The starting design is a 72-residue helical minibinder that lays its first two helices against a largely helical surface of its target, an ArsR/SmtB family transcription factor from Streptomyces. Nothing here was measured: all structures and effects on binding are computed predictions.

Target sequence: MRPEAAIPDDDLQVFLKALASTTRQKLYSHFADGEELTVGEVAERAGLGPSTTSEHLAVLRRGGLLQSTRTGKLVRYRADQEGIAELLDQLHSYLLSPSEPLSPSEPQDTRASQS

Starting binder sequence: SQRERVQHMIRLLRSFTRIFLKAAKLVNPEELEELKRLFLFLEPLMRVVAGPKEPETNRVYAKARREIREAQ

Predicted structure:
Amino acid sequence: MRPEAAIPDDDLQVFLKALASTTRQKLYSHFADGEELTVGEVAERAGLGPSTTSEHLAVLRRGGLLQSTRTGKLVRYRADQEGIAELLDQLHSYLLSPSEPLSPSEPQDTRASQS
Amino acid sequence: SQRERVQHMIRLLRSFTRIFLKAAKLVNPEELEELKRLFLFLEPLMRVVAGPKEPETNRVYAKARREIREAQ
Repeated sequence: MRPEAAIPDDDLQVFLKALASTTRQKLYSHFADGEELTVGEVAERAGLGPSTTSEHLAVLRRGGLLQSTRTGKLVRYRADQEGIAELLDQLHSYLLSPSEPLSPSEPQDTRASQS
Repeated sequence: SQRERVQHMIRLLRSFTRIFLKAAKLVNPEELEELKRLFLFLEPLMRVVAGPKEPETNRVYAKARREIREAQ
């Protein structure tokens, strides 16, 4: 049993996992200029099946990179400007936060604060 | 506002570049290539937030890209 002291927040983890696919990075490039696209439009541009494309887009949405709107039966995706800005700030803060250096008998930050 | 987002993204890009350059010194060549790929993908995300038509951000991105590409 090990403590989970060095894991980023859940939102940041989902964001990073969404980026951890070359396929999803390529799919995401179609949204960089603010376009709003359906699953079918993305699938056609990417040369992927619609079901596979839908799964990747859902991962990107859960990771905060895309947002979606529904009009009737169609779901349209676009870049989530505000979500990305927040997640980039979270990533920046995570990367600048010092790991608790190993002191003689260190606890985590929240525990060490009044010793 | 759009101006505040642009300024914020420029500051963030500069800070990410410094973080990358420090991390690049601590990794082996295979890890360095993965790190470069990840940091270069952050640029399009910052462009989404700041707006792709901002000339100041484009100059800052070009400088950051060169520094990342040249890291050892």

On binder helix 1, His8 hydrogen-bonds to target Asp89 and Ser15 to target His92, while Leu12, Phe16 and Ile19 cover a strip formed by target Leu91, His92, Leu95 and Leu96. On helix 2, Phe41 and Leu45 fill a patch made of target Phe15, Leu19, Gln25, Tyr28 and Leu65. Binder Leu42 meets target Leu91, Val48 lies against target Tyr28, Ala32 and Gln81, and Val49 rests on target Ile84 and Ala85. All mutations are in the binder, and each variant is built on the best design so far, the current lead.

## Variant 1: position 43

The Glu43Val variant is predicted to bind the target far more tightly than the starting design. Neither side chain at this helix 2 position keeps contact with the target, so the contacts do not explain the gain. Glu43Val is carried forward.

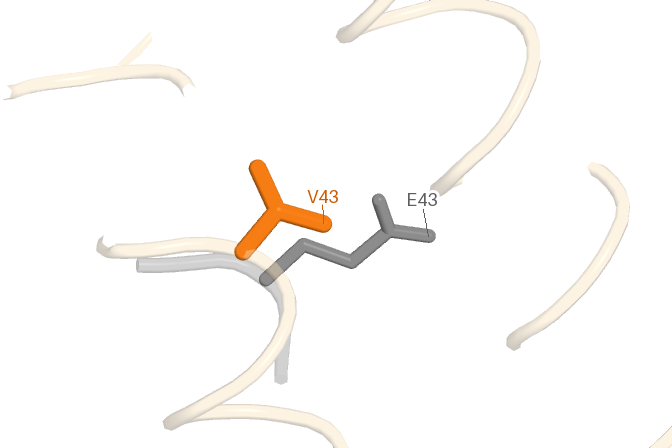
Glu43Val is shown with the old side chain gray and the new one orange; target residues, blue in other close-ups, are too distant to appear. Throughout, dashed lines are the polar contacts of just the one model drawn; the discussion ignores those that don't recur across predictions.

## Variant 2: positions 49 and 52

With Val49Ile + Pro52Ser, the binder ends up with much worse predicted binding. Ile49 meets target Ile84 and Ala85 just as valine does, while Ser52, in a loop, loses proline's faint contact with target Asp33. The larger isoleucine may fit poorly, or the loop may need proline's rigidity. Neither mutation is kept.

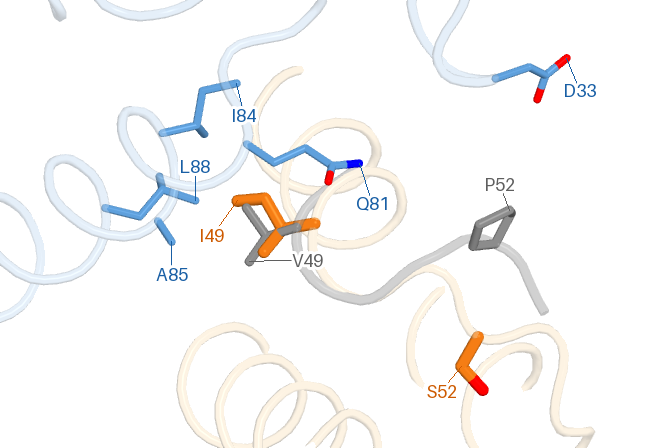
Val49Ile + Pro52Ser is shown with target Asp33, Gln81, Ile84, Ala85 and Leu88.

## Variant 3: positions 16, 19 and 45

For Phe16Ile + Ile19Met + Leu45Tyr, the takeaway is that predicted binding deteriorates sharply, and the lead stands. All three original residues cover hydrophobic parts of the target, and the variant cannot be placed reliably. Losing an aromatic ring or putting a bulky, more polar tyrosine into leucine's site could be responsible, but the effects cannot be separated.

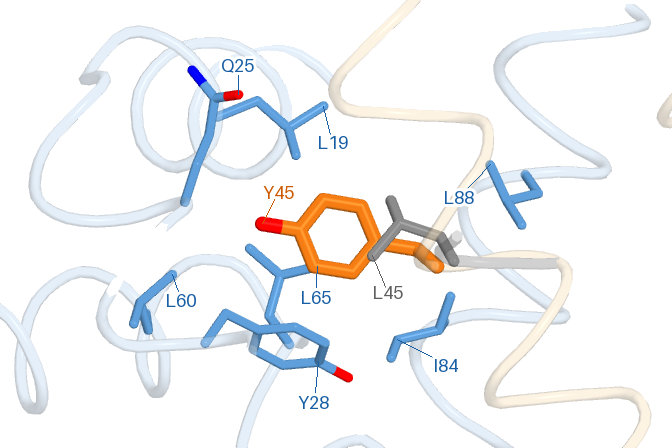
Leu45Tyr is shown among target residues including Leu19, Tyr28, Leu65 and Ile84.

## Variant 4: positions 2, 3 and 57

Gln2Lys + Arg3Glu + Thr57Phe is likely an improvement, by prediction. Positions 2 and 3 begin helix 1, and position 57 lies in helix 3. None engages the target consistently before or after, which leaves the gain unexplained. All three join Glu43Val in the current lead.

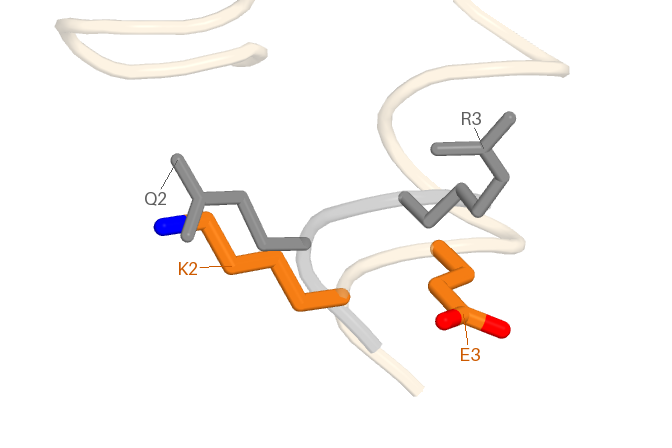
Gln2Lys + Arg3Glu is shown with no target residue near enough to draw.

## Variant 5: positions 19 and 49

With Ile19Phe + Val49Thr included, the binder is expected to fall far short of the current lead. Phe19 still covers target Leu95 and Leu96, but Thr49 only grazes target Gln81, Ile84, Ala85 and Leu88. Threonine replaces one of valine's methyl groups with a hydroxyl, plausibly a poor match for this mostly nonpolar site, although the larger Phe19 may also contribute. Both are dropped.

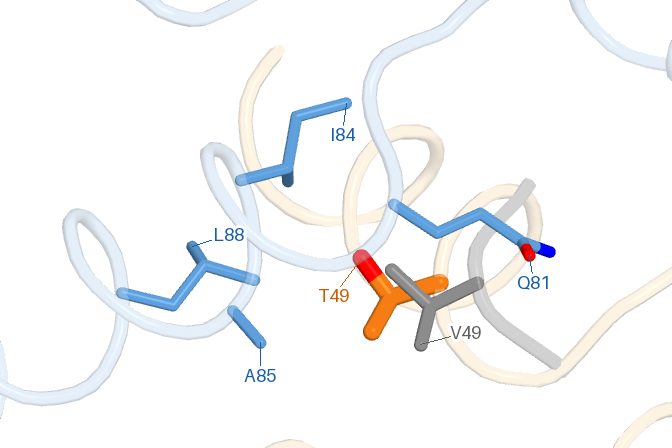
Val49Thr is shown with target Gln81, Ile84, Ala85 and Leu88.

## Variant 6: positions 8, 13 and 21

The His8Arg + Leu13Ala + Leu21Lys variant is modelled as binding less tightly than the current lead and is set aside. Arg8 forms a salt bridge with target Asp89, replacing histidine's hydrogen bond and packing. Positions 13 and 21, also in helix 1, make no lasting target contact in either form, so the interface offers no clear cause.

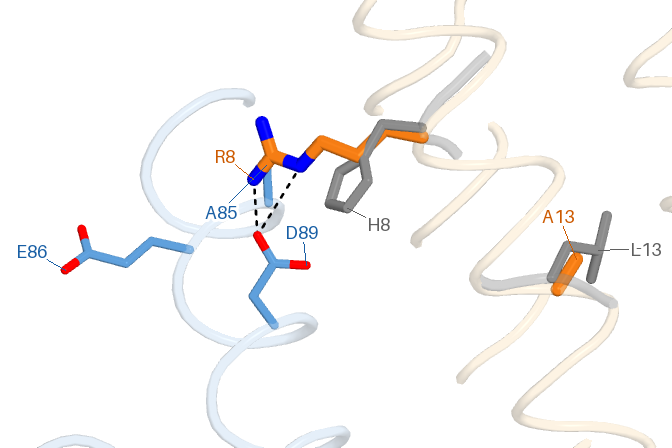
His8Arg + Leu13Ala is shown with target Ala85, Glu86 and Asp89.

## Variant 7: positions 8 and 21

As for His8Arg + Leu21Lys, the binder is predicted to bind about as well as before, leaving the lead unchanged. Arg8 again pairs with target Asp89, and Lys21 stays off the interface. Variant 6 differs only by Leu13Ala, which implicates that mutation in its loss. Leu13 may support the binder's own fold in a way that the small alanine cannot.

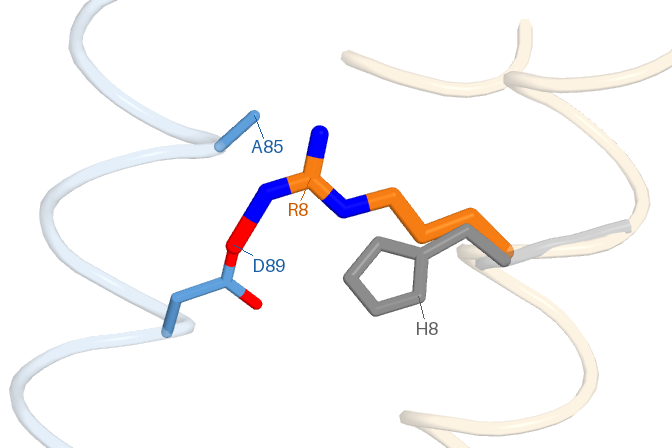
His8Arg is shown with target Ala85 and Asp89.

## Variant 8: positions 8, 9 and 71

The takeaway for His8Arg + Met9Gln + Ala71Val is that computed binding holds steady. Arg8 makes its salt bridge to target Asp89. Met9 only brushes target Leu88, and Gln9 is similarly loose against target Ala85 and Leu88, so there is probably little packing to lose. Position 71, in the binder's tail, has no stable target partner. None is retained.

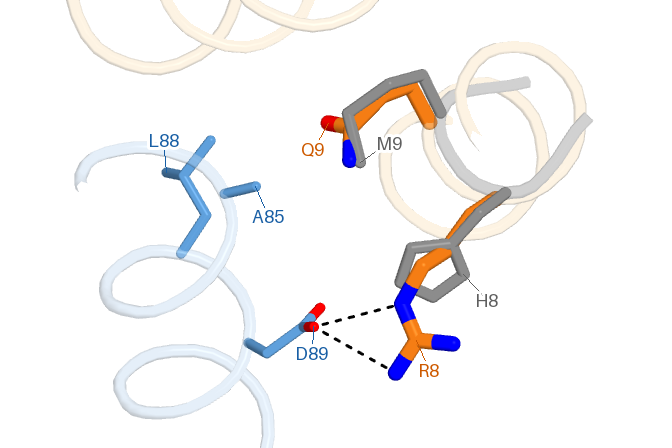
His8Arg + Met9Gln is shown with target Ala85, Leu88 and Asp89.

## Variant 9: position 31

Glu31Tyr is predicted to be a wash and is not kept. Neither glutamate nor tyrosine at this helix 2 position holds a contact with the target, which may be why so large a chemical change matters so little.

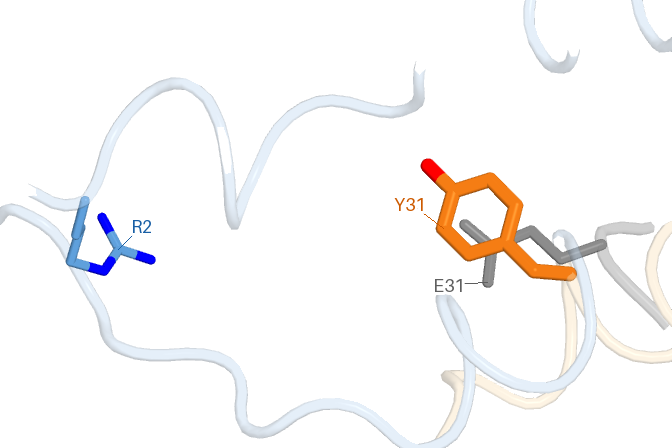
Glu31Tyr is shown with target Arg2.

## Variant 10: positions 12, 26 and 42

Carrying Leu12His + Leu26Asn + Leu42Met, the binder is expected to track the current lead closely. His12 keeps leucine's contact with target His92, loses target Leu88 and adds a hydrogen bond to target Asp89, perhaps an even trade. The flexible, nonpolar Met42 still meets target Leu91, and position 26 remains outside the interface. The lead stays as it is.

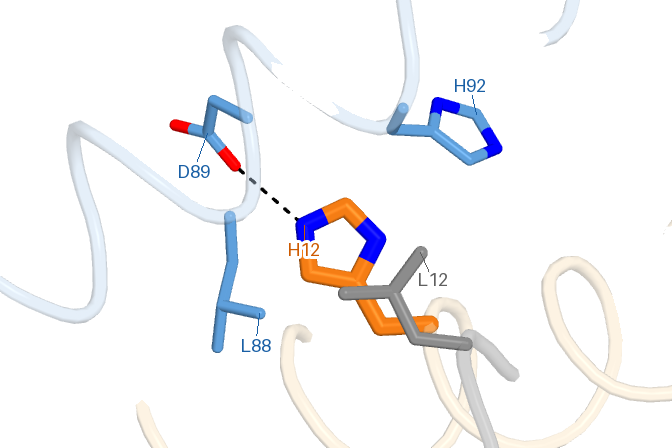
Leu12His is shown with target Leu88, Asp89 and His92.

## Variant 11: positions 8 and 9

The His8Arg + Met9Gln variant is computed to bind about as tightly as the current lead and does not replace it. Gln9 again skims target Ala85 and Leu88, but here Arg8 scarcely reaches target Asp89. The similar outcome to variant 8 suggests that the salt bridge adds little, as is common when charges can interact with water instead.

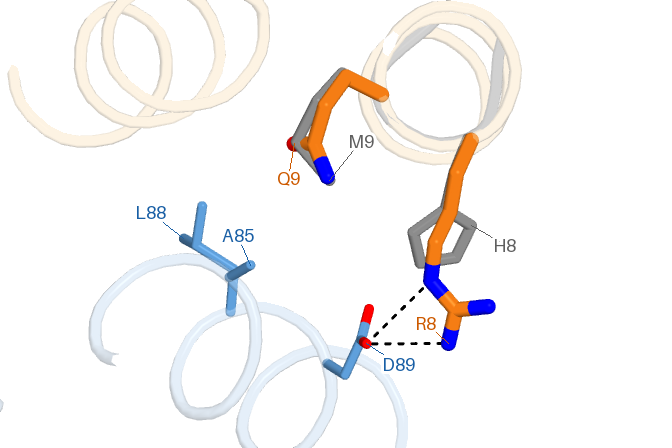
His8Arg + Met9Gln is shown beside target Ala85, Leu88 and Asp89.

## Variant 12: positions 9, 42 and 48

With Met9Tyr + Leu42Val + Val48Tyr, predicted binding ends up far worse, and the set is discarded. Tyr48 spreads over target Ala32, Ala79 and Gln81 but loses the backbone hydrogen bond from Val48 to target Gln81. Val42 still meets target Leu91, and Tyr9 lightly touches target Ala85. Elsewhere, binder Leu45 gains target Ile84, while binder His8 stops packing against target Asp89. Added bulk may shift the binder's seating, though no single mutation can be blamed.

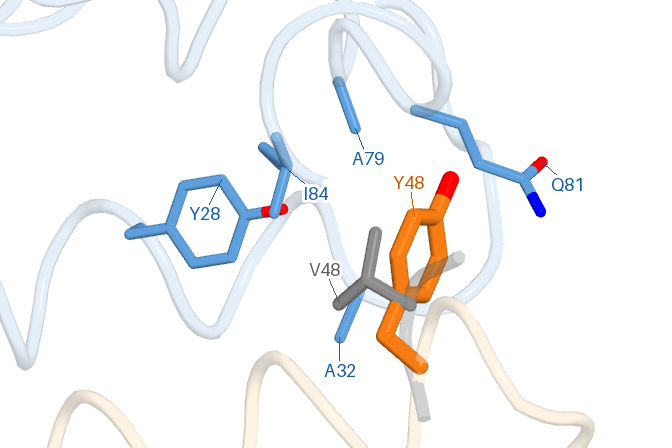
Val48Tyr is shown with target Tyr28, Ala32, Ala79, Gln81 and Ile84.

## Variant 13: positions 21 and 71

For Leu21Lys + Ala71Val, modelled binding holds steady, and neither is adopted. Both positions lie outside the interface before and after, consistent with their tolerance of these mutations in variants 7 and 8.

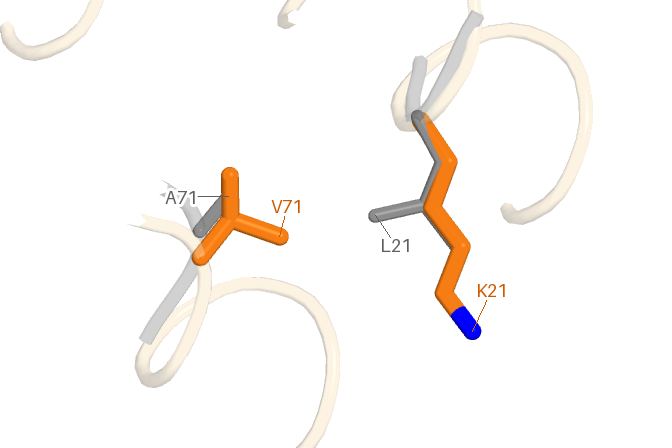
Leu21Lys + Ala71Val is shown with no target residue within drawing range.

## Variant 14: positions 8 and 59

His8Arg + Arg59Lys is likely a wash in predicted binding, so the lead stands. Arg8 once more trades histidine's contacts with target Asp89 for a salt bridge. Lys59 preserves a positive charge on helix 3 and, like arginine, has no regular target partner.

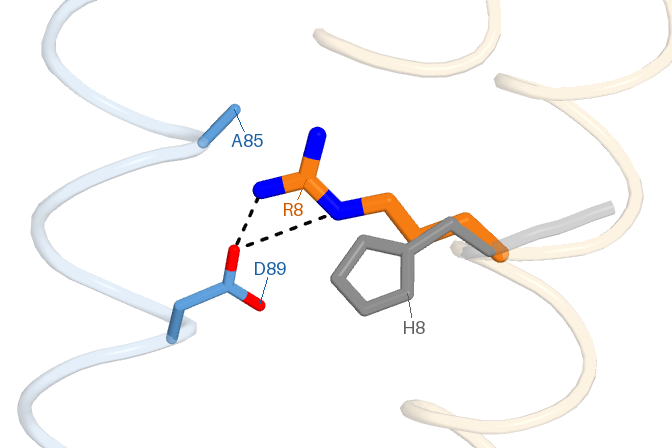
His8Arg is shown beside target Ala85 and Asp89.

## Variant 15: positions 15 and 16

With Ser15His + Phe16Ile included, the binder is expected to underperform the current lead by a wide margin. His15 touches target His92 but lacks serine's hydrogen bond to it. Ile16 also touches that histidine but misses target Leu91 and Leu95, which the longer phenylalanine reaches. Either loss could account for the result, and both mutations are rejected.

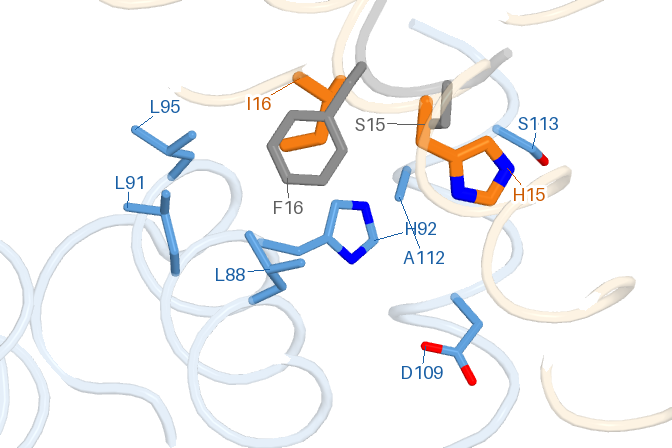
Ser15His + Phe16Ile is shown with target residues including Leu88, Leu91, His92 and Leu95.

## Variant 16: positions 15, 16 and 48

The Ser15Gln + Phe16Val + Val48Ala variant is predicted to bind far less tightly than the current lead and is dropped. Its placement is too uncertain to assign new contacts. Shrinking Phe16 and Val48 presumably removes packing around target Leu91, Leu95 and Ala32, and glutamine may be too long to copy serine's bond to target His92.

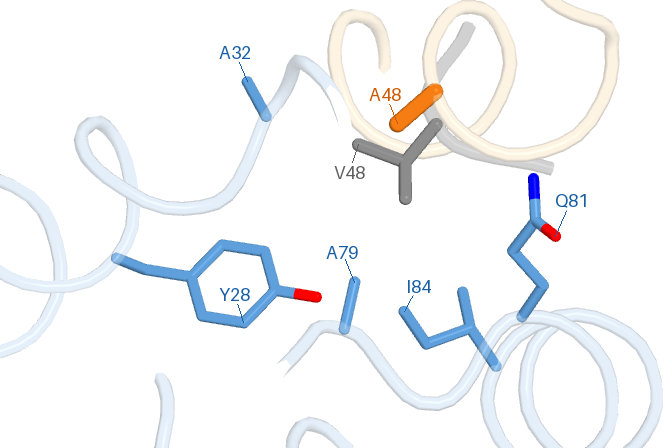
Val48Ala is shown with the variant laid onto the current lead's pose, beside target Tyr28, Ala32, Ala79, Gln81 and Ile84.

## Variant 17: positions 8 and 44

As for His8Arg + Pro44Leu, the binder ends up with far better predicted binding, and both are kept. Arg8 bridges to target Asp89, and Leu44 lightly touches target Ala32, whereas proline has no persistent contact. Nearby, binder Phe41 gains packing against target Tyr28 and Leu65, and binder Leu45 exchanges target Leu19 for Ile84.

Proline lacks the amide hydrogen that a regular helix needs, so replacing it may let helix 2 settle better against the target. That reading fits the absence of any gain in earlier His8Arg variants, but Pro44Leu is not tested alone, and the improvement belongs to the pair.

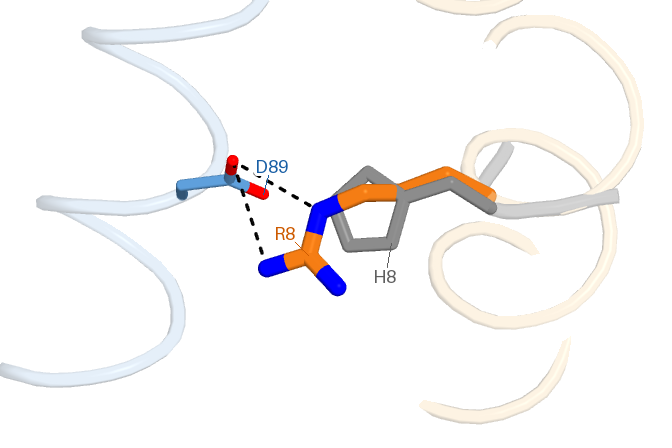
His8Arg is shown with target Asp89.

## The final design and what the target wants

Variant 17 is the best design overall, with far better predicted binding than the start and a confidently modelled interface. It carries Gln2Lys + Arg3Glu + His8Arg + Glu43Val + Pro44Leu + Thr57Phe.

Final binder sequence: SKEERVQRMIRLLRSFTRIFLKAAKLVNPEELEELKRLFLFLVLLMRVVAGPKEPEFNRVYAKARREIREAQ

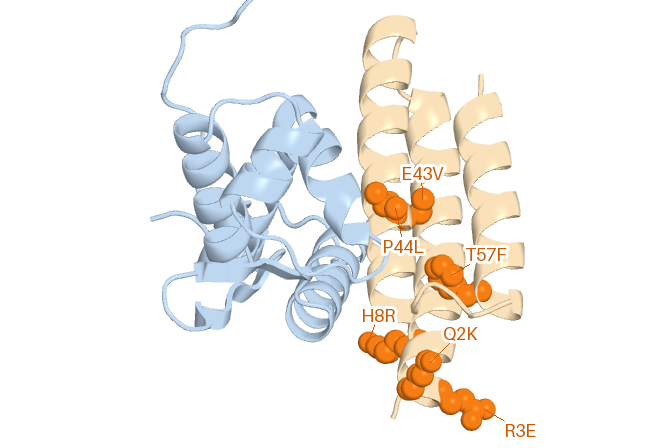
The final complex is shown with the target pale blue, the binder pale orange and the side chains that differ from the start as orange spheres.

The predictions favor two helices presenting a hydrophobic face edged with polar contacts. On binder helix 1, that means aromatic Phe16 and nonpolar Ile19 over target Leu91, Leu95 and Leu96, with the small Ser15 hydrogen-bonding to target His92. Either histidine or arginine at position 8 suits target Asp89. On helix 2, Phe41 and Leu45 fill the patch around target Tyr28 and Leu65, while compact valines at 48 and 49 fit against target Ala32, Ile84 and Ala85. In the final model, binder Met46 also covers target Leu88, and binder Arg47 forms a salt bridge with target Asp33. Binder Leu12 and Leu42 add packing but tolerate a joint change to histidine and methionine.

The predictions also favor keeping Leu13, with valine at 43 and, alongside Arg8, leucine in place of proline at 44, although positions 13, 43 and 44 make little or no target contact. They disfavor the combinations that shrink Phe16, enlarge Ser15, or replace Ile19, Leu45, Val48 or Val49, even where the replacement looks chemically conservative.